A histidine juts from a helix of the target, with an isoleucine and a proline nearby and a strand running alongside. This patch belongs to a TusA-related sulfurtransferase from Rhodospirillales, and the binder designed against it is a nanobody. All structures and binding outcomes here are predictions, with no experimental measurements behind them.

Target sequence: MNHDKPDQSQADYFLDITSDVCPMTYVRTRLLLEQMIPGQIAEIRLMGAEPLANVPIAVHDAGHEVLDLAPEPDSGADGPHRLTVRRGNSA

Starting nanobody: EVQLVESGGGLVQPGGSLRLSCTASGMIFRIILTGWYRQAPGNQRELAATITGDGVPAYADSVKGRFTISRDKNTVYLQMNSLKPEDTAVYYCHLLAPDSGGRNSIYWGQGTQVTVSS

The two are predicted to dock like this:
């Protein structure tokens, strides 16, 4: 499924997994990263305790670089976050 | 090199409390994510609690209302109340933060055993 690209995105790709549940949160993220060229940047919108903790760890363990994780500016404490990832060379 | 030092584990009866702590040594410029995972024998490592650099906590459903995560500078704490035998596990502190070269990396503690048994 194609996801919205934000107007202000500096990323090469955007993926919204806020409606997914484990394991699809990581599966969709991994599939996106595998299609990217090393060095390209993905911005991943995610929400919920388990994706927020697990997805950054999983992408790092797969050889990608976590550049940032921050809450969206107008969200509450449990609201969406943006995870920024650089596609690694060995993934 | 960042190293994580965990403490506070031990043996406790059901209904008891423990407080885990984890202190990051070394220079830490920005913490992105830190918290606790746990692993019982024969199981995969699972989330217990995390807190973002902005102070947003997140909890696994199995511990909500009983565990509280907090952070003071380079130390993260896990207050564990109303402990159950099912909470028995090795608890691992983790940290997502820049290394000496400025690249964000994940660091893991060596783990501390928590045993809840009568």
């Amino acid at each position: 499924m194609n996801h919205d690209k934000p107007d202000q995105s500096q990323a090469d790709y955007f993926l919204d997994i806020t409606s997914d549940v484990c394991p699809m949160t990581y599966v969709r993220t991994r599939l996106l990263l595998e299609q990217m060229i090393p060095g390209q940047i993905a911005e991943i919108r995610l929400m919920g305790a388990e994706p927020l903790a697990n997805v950054p760890i999983a992408v790092h363990d797969a050889g990608h670089e976590v550049l940032d994780l921050a809450p969206e500016p107008d969200s509450g404490a449990d609201g969406p976050h943006r995870l920024t990832v650089r596609r690694g060379n060995s993934a | 090199e960042v190293q994580l030092v965990e403490s506070g584990g031990g043996l406790v009866q059901p209904g008891g409390s423990l407080r885990l702590s984890c202190t990051a040594s070394g220079m830490i410029f920005r913490i992105i994510l830190t918290g606790w995972y746990r692993q019982a024998p024969g199981n995969q490592r699972e989330l217990a609690a995390t807190i973002t650099g902005d102070g947003v906590p997140a909890y696994a459903d199995s511990v909500k209302g009983r565990f509280t995560i907090s952070r003071d500078k380079n130390t993260v704490y896990l207050q564990m109340n109303s402990l159950k035998p099912e909470d028995t596990a090795v608890y691992y502190c983790h940290l997502l933060a820049p290394d000496s070269g400025g690249r964000n990396s994940i660091y893991w503690g060596q783990g501390t055993q928590v045993t809840v048994s009568s």

Residues are numbered sequentially along each chain, with no antibody numbering scheme. Each trial makes replacements in the binder and is compared with the parent, the best design up to that point.

## Trial 1: L33M/I106L

With L33M/I106L, the binder's predicted affinity for the target rises. In CDR1, L33 only grazes target L52 and A53, whereas the longer, flexible methionine lies against A53, P56 and I57 on the helix. In CDR3, L106 keeps the isoleucine's contacts with target I57 and H60 and adds a backbone hydrogen bond to H60. Either change could help, and both carry forward.

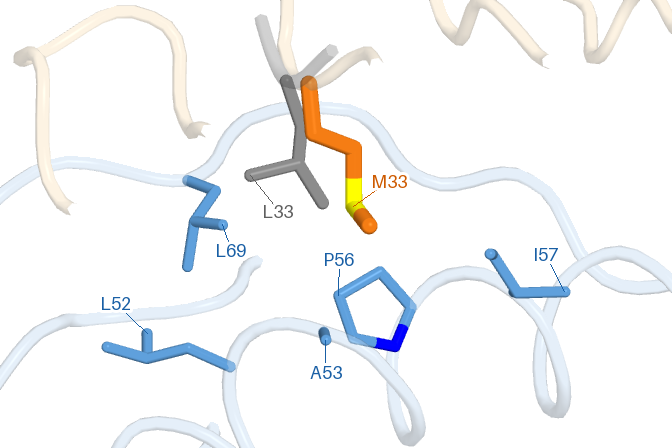
L33M is shown with the old side chain in gray, the new one in orange, and target L52, A53, P56, I57 and L69 in blue. Here and below, any dashes link polar atoms that lie close in one sampled model; only those that persist from model to model count as bonds in the text.

## Trial 2: R103K

According to the prediction, the R103K variant binds about as well as the parent. This CDR3 arginine forms a salt bridge with target E65, while lysine only rests against it. The bridge therefore seems to contribute little. The parent stays.

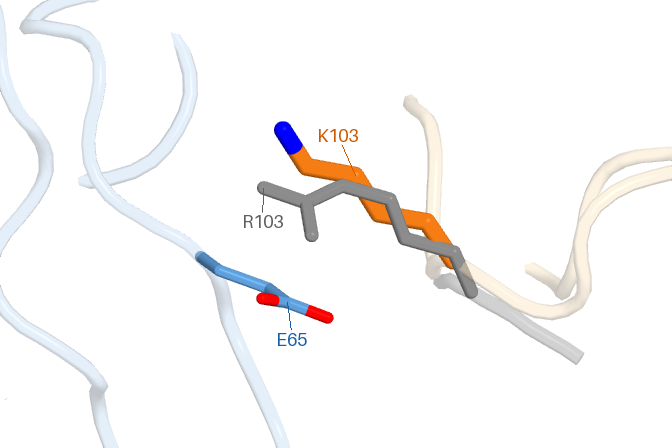
R103K is shown beside target E65.

## Trial 3: L96V

Given L96V, the binder is expected to bind far worse. L96 in CDR3 sits against target V66, and with valine the complex cannot be modelled reliably. The shorter side chain may leave a hydrophobic gap. Leucine is kept.

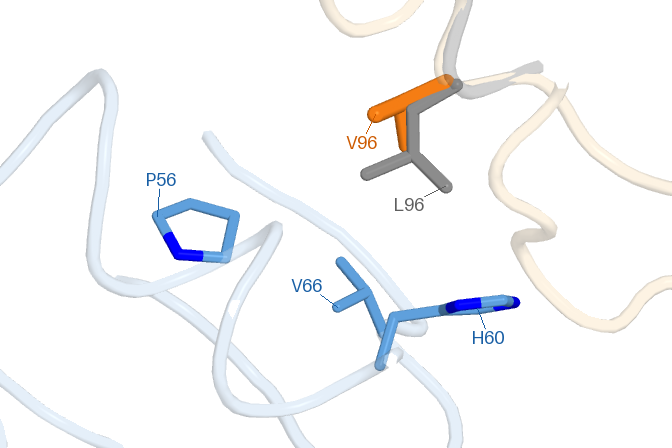
L96V is shown near target P56, H60 and V66, with the variant laid onto the parent's pose.

## Trial 4: A58I

The complex bearing A58I is predicted to be tighter than the parent's. Alanine in CDR2 reaches only target A49, but isoleucine also meets L52. The extra hydrophobic contact plausibly outweighs binder M33 slipping off target I57. This variant becomes the parent.

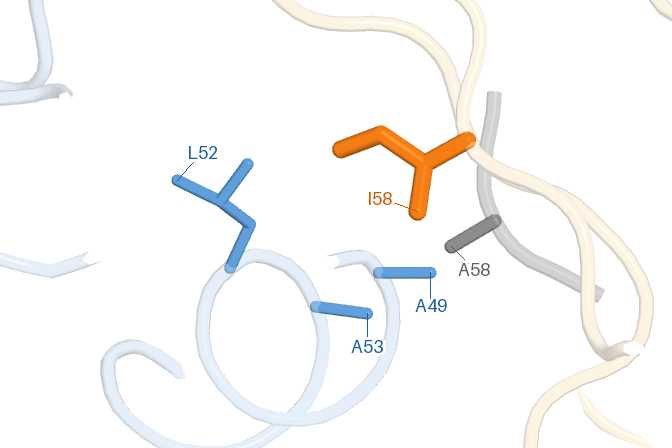
A58I is shown with target A49, L52 and A53.

## Trial 5: I32M/R103Y

With I32M/R103Y, predicted affinity falls sharply. M32 in CDR1 keeps the isoleucine's contact with target D68 and adds L67, and binder M33 regains target I57. Y103 still touches target E65 but cannot form a salt bridge. Since lysine lost that bridge harmlessly, the contacts do not explain the drop. Neither replacement is kept.

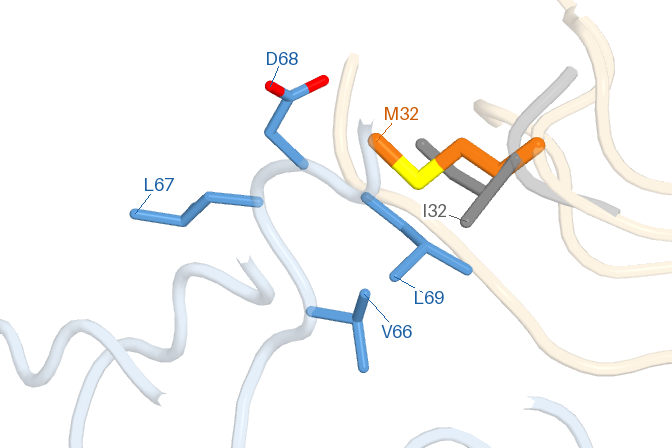
I32M is shown with target V66, L67, D68 and L69.

## Trial 6: R30K/I32T

The R30K/I32T variant is predicted to bind far worse than the parent. R30 in CDR1 forms a salt bridge with target D68, but lysine finds no lasting partner despite its charge. The smaller, polar T32 leaves D68 and only skims V66 and L69. Binder L106 also loses its hydrogen bond. A weakened hold on the target strand is a plausible cause, and the pair is dropped.

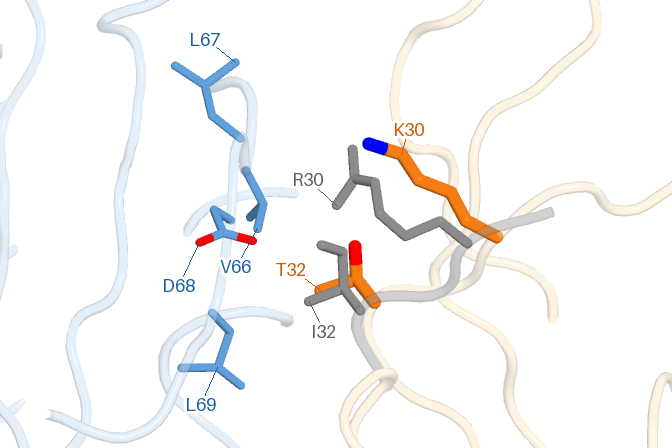
R30K/I32T is shown with target V66, L67, D68 and L69.

## Trial 7: P98V

If the binder is given P98V, it is predicted to bind worse. The CDR3 proline has no stable target contact, and valine only brushes V66 and L67. Binder L96 gains target P56 and H60, but R103 leaves E65, and L106 loses both I57 and its hydrogen bond to H60. Removing the rigid proline may let the loop shift. The parent stays.

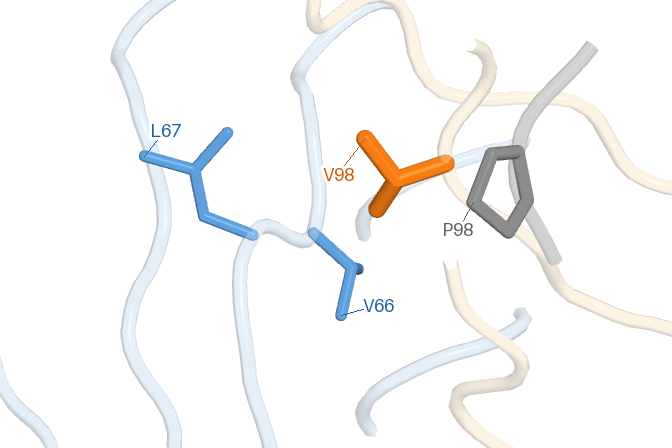
P98V is shown beside target V66 and L67.

## Trial 8: I32Y/L96I

The complex bearing I32Y/L96I is expected to be far looser than the parent's. The original residues lie against target D68 and V66 respectively, while the variant yields no trustworthy model. A bulky ring at 32 or a branch close to the backbone at 96 could spoil the fit. Both are discarded.

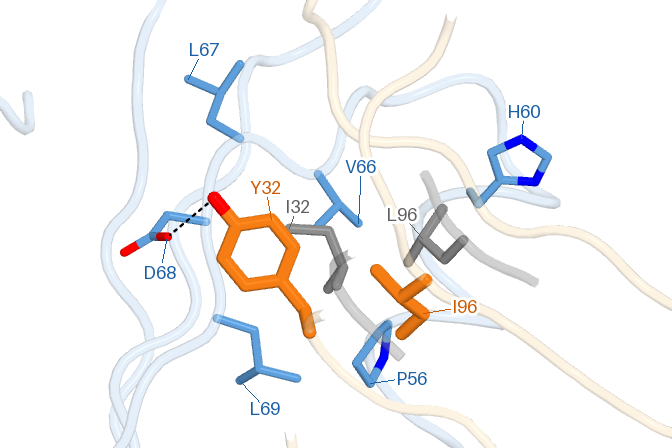
I32Y/L96I is shown with target P56, H60 and V66 through L69.

## Trial 9: P98V/N104S

With P98V/N104S, predicted affinity rises. V98 again only brushes the target. N104 in CDR3 has a hydrogen bond to the backbone of target V66. Serine keeps that bond, nestles against V66, and hydrogen-bonds to H60 and E65, engaging E65 through its own backbone too. Elsewhere, binder R30 bonds to the backbone of target L67, I32 reaches V66 and L96 reaches P56, though R103 loosens from E65 and L106 loses its hydrogen bond.

P98V alone set this same parent back, so serine makes the difference, at least alongside V98. Its small size may let the loop settle closer to the strand. Both replacements carry forward.

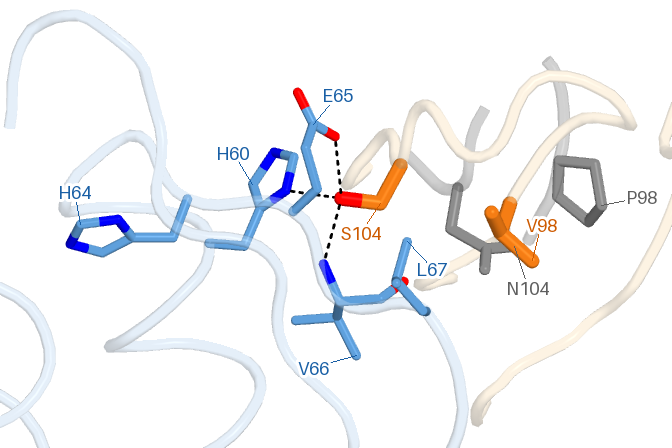
P98V/N104S is shown with target H60, H64, E65, V66 and L67.

## Trial 10: G102S/L106I

According to the prediction, G102S/L106I binds far worse than the parent. The backbone of G102 in CDR3 hydrogen-bonds to target R86, whereas serine only grazes E65, L67 and R86. I106 still meets target I57 and H60, but binder I32 leaves V66 and D68, and binder D54 leaves P71. The loop may need glycine's flexibility, although either change could be responsible. Neither is kept.

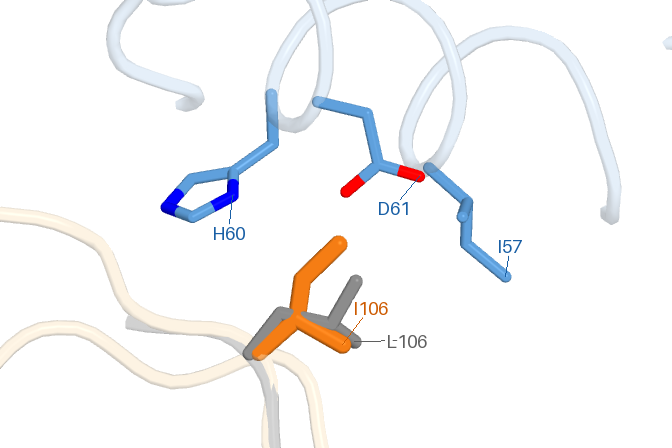
L106I is shown with target I57, H60 and D61.

## Trial 11: I32W/L96W

Given I32W/L96W, the binder is expected to bind far worse. In the parent, I32 touches target V66 and D68, and L96 fits among P56, H60 and V66. With two tryptophans, no dependable binding arrangement emerges, perhaps because the rings crowd these spaces. The parent stays.

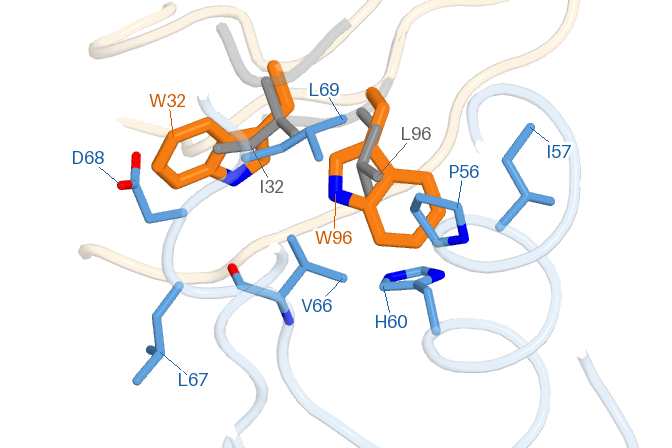
I32W/L96W is shown with target P56, I57, H60 and V66 through L69.

## Trial 12: L96F/S104F

The complex bearing L96F/S104F is computed to be much looser than the parent's. L96 and S104 both contact target H60 and V66, and the variant cannot be placed with confidence. Phenylalanine adds bulk at both positions and lacks serine's hydroxyl, and either could matter. The pair is dropped.

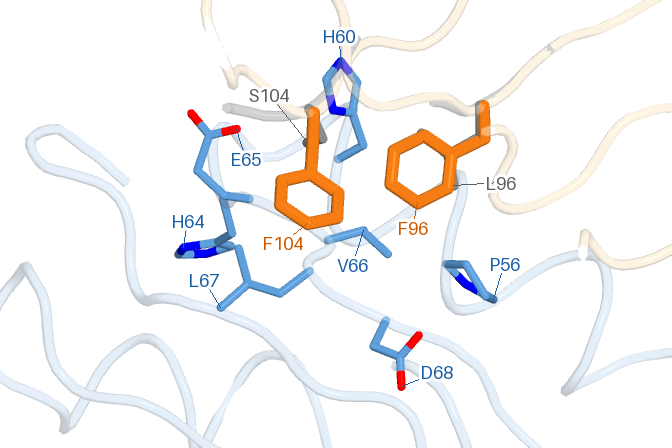
L96F/S104F is shown near target P56, H60 and H64 through D68, with the variant laid onto the parent's pose.

## Trial 13: T50W/I58M

With T50W/I58M, predicted affinity falls. T50 in CDR2 hardly meets target A53, while tryptophan covers L52, A53 and L69 and hydrogen-bonds to the backbone of A49. However, M58 keeps only A49, giving up L52, and binder D54 leaves target P71. The large ring may gain its contacts at its neighbors' expense. Neither replacement is kept.

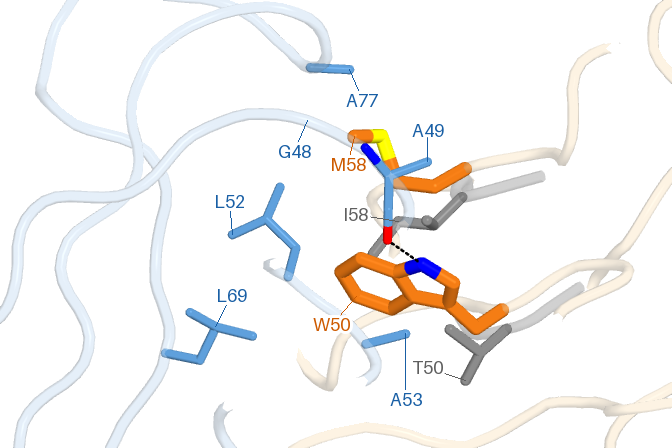
T50W/I58M is shown with target G48, A49, L52, A53, L69 and A77.

## Trial 14: L96V/R103S

The L96V/R103S variant is predicted to bind worse than the parent. Valine keeps target H60 and V66 but falls short of P56, while residue 103 only skims E65 before and after. Binder I32 and S104 lose packing against V66, and S104 loses a hydrogen bond to E65. As in trial 3, valine may be too short, though here it is not tested alone. The parent stays.

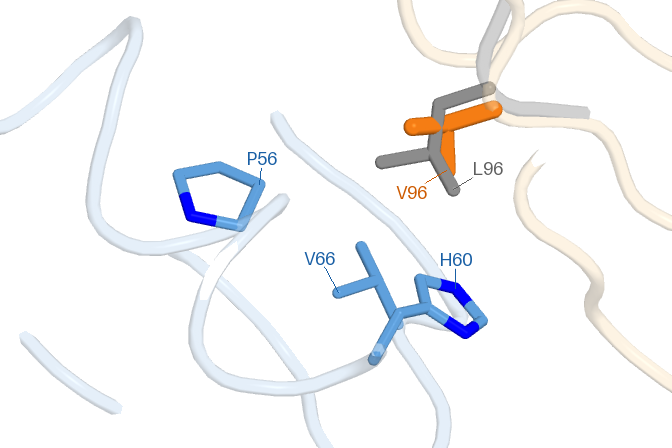
L96V is shown with target P56, H60 and V66.

## Trial 15: V56T/S104Y

If the binder is given V56T/S104Y, it is expected to bind far worse. In CDR2, threonine keeps valine's contact with target A77. Y104 lies across target E65, V66 and L67 but makes none of serine's hydrogen bonds, and binder G102 loses its bond to R86. That polar loss is the more apparent explanation, though V56T may contribute. Both are discarded.

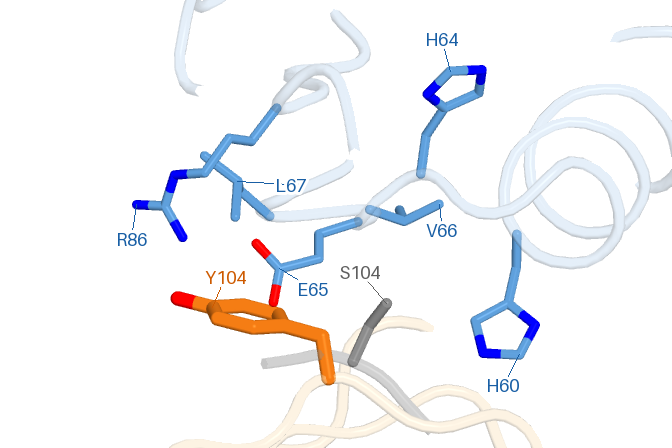
S104Y is shown with target H60, H64, E65, V66, L67 and R86.

## Trial 16: I32D/R103Y

The complex bearing I32D/R103Y is predicted to be far looser than the parent's. I32 rests on target V66 and D68, R103 only grazes E65, and the variant gives no reliable model. Aspartate would put a negative charge beside D68, but Y103 also featured in an earlier large drop, so the cause remains open. Neither is kept.

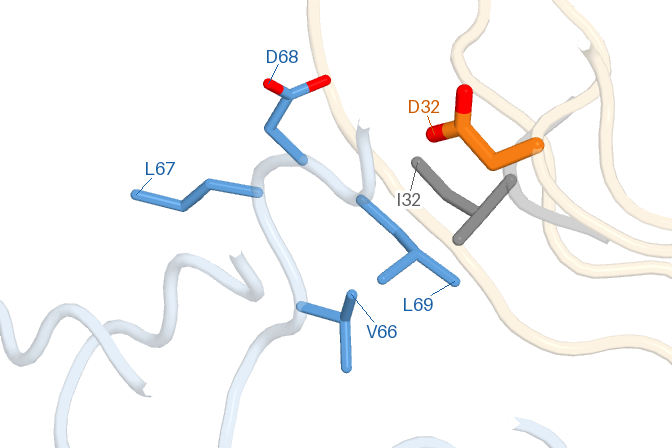
I32D is shown with target V66, L67, D68 and L69.

## Trial 17: V98I/G102H

With V98I/G102H, predicted affinity falls steeply. I98 brushes target V66 and L67 just as valine does. H102 loses glycine's backbone bond to target R86 and finds no steady substitute. Binder I32 also leaves D68, and S104 loses a hydrogen bond to E65. This again suggests that the loop prefers glycine, without isolating it. The parent stays.

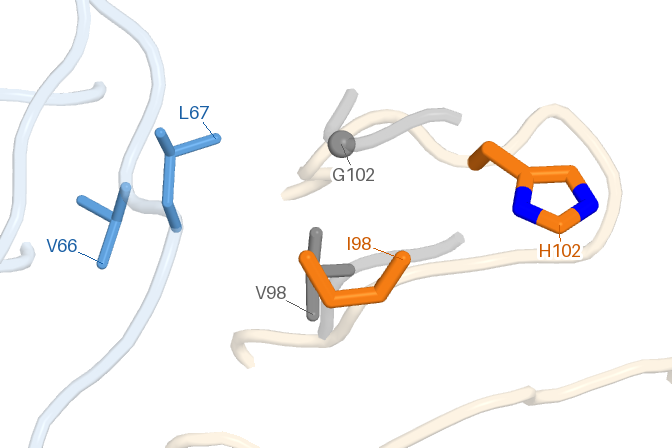
V98I/G102H is shown near target V66 and L67, with the old binder laid onto the new pose.

## What the target wants

The best design comes from trial 9 and carries L33M/A58I/P98V/N104S/I106L. It is predicted to bind far better than the starting nanobody, with a confidently modelled interface.

Final nanobody: EVQLVESGGGLVQPGGSLRLSCTASGMIFRIIMTGWYRQAPGNQRELAATITGDGVPIYADSVKGRFTISRDKNTVYLQMNSLKPEDTAVYYCHLLAVDSGGRSSLYWGQGTQVTVSS

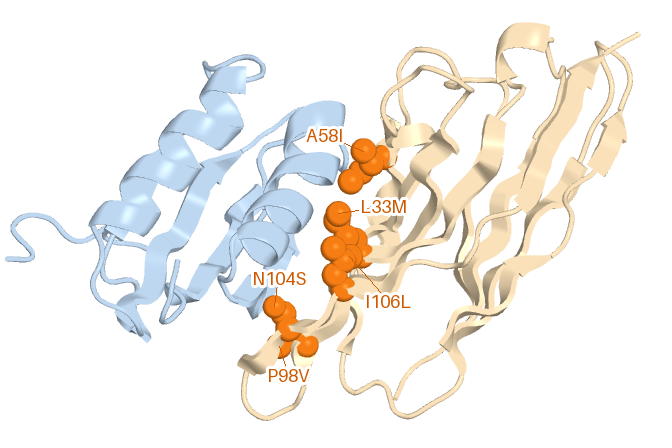
The final complex is shown with the target in pale blue, the binder in pale orange, and side chains that differ from the start as orange spheres.

Along the target helix, the predictions favor medium-sized hydrophobic side chains. Binder I58 covers A49 and L52, M33 covers A53, P56 and I57, and L106 covers I57 and H60. Leucine at 96 spans helix and strand, touching P56, H60 and V66. Framework Y37, L47 and W108 complete this surface, with Y37 also hydrogen-bonding to target N54 and the backbone of A53. At the edge, binder D54 and V56 rest on target P71 and A77.

Along the strands, the predictions favor closely fitted polar contacts. These come from a small serine at 104 for target H60, E65 and V66, arginine at 30 for D68 and the L67 backbone, and glycine at 102 for R86. Isoleucine at 32 supplies packing on V66 and D68. Position 103 tolerates lysine, and valine at 98 is favored only in company with S104.

The modelled results argue against shortening L96, placing aromatic rings at 32, 96 or 104, and replacing I32 or G102. Most of these warnings come from paired replacements, so they are less certain for any single position.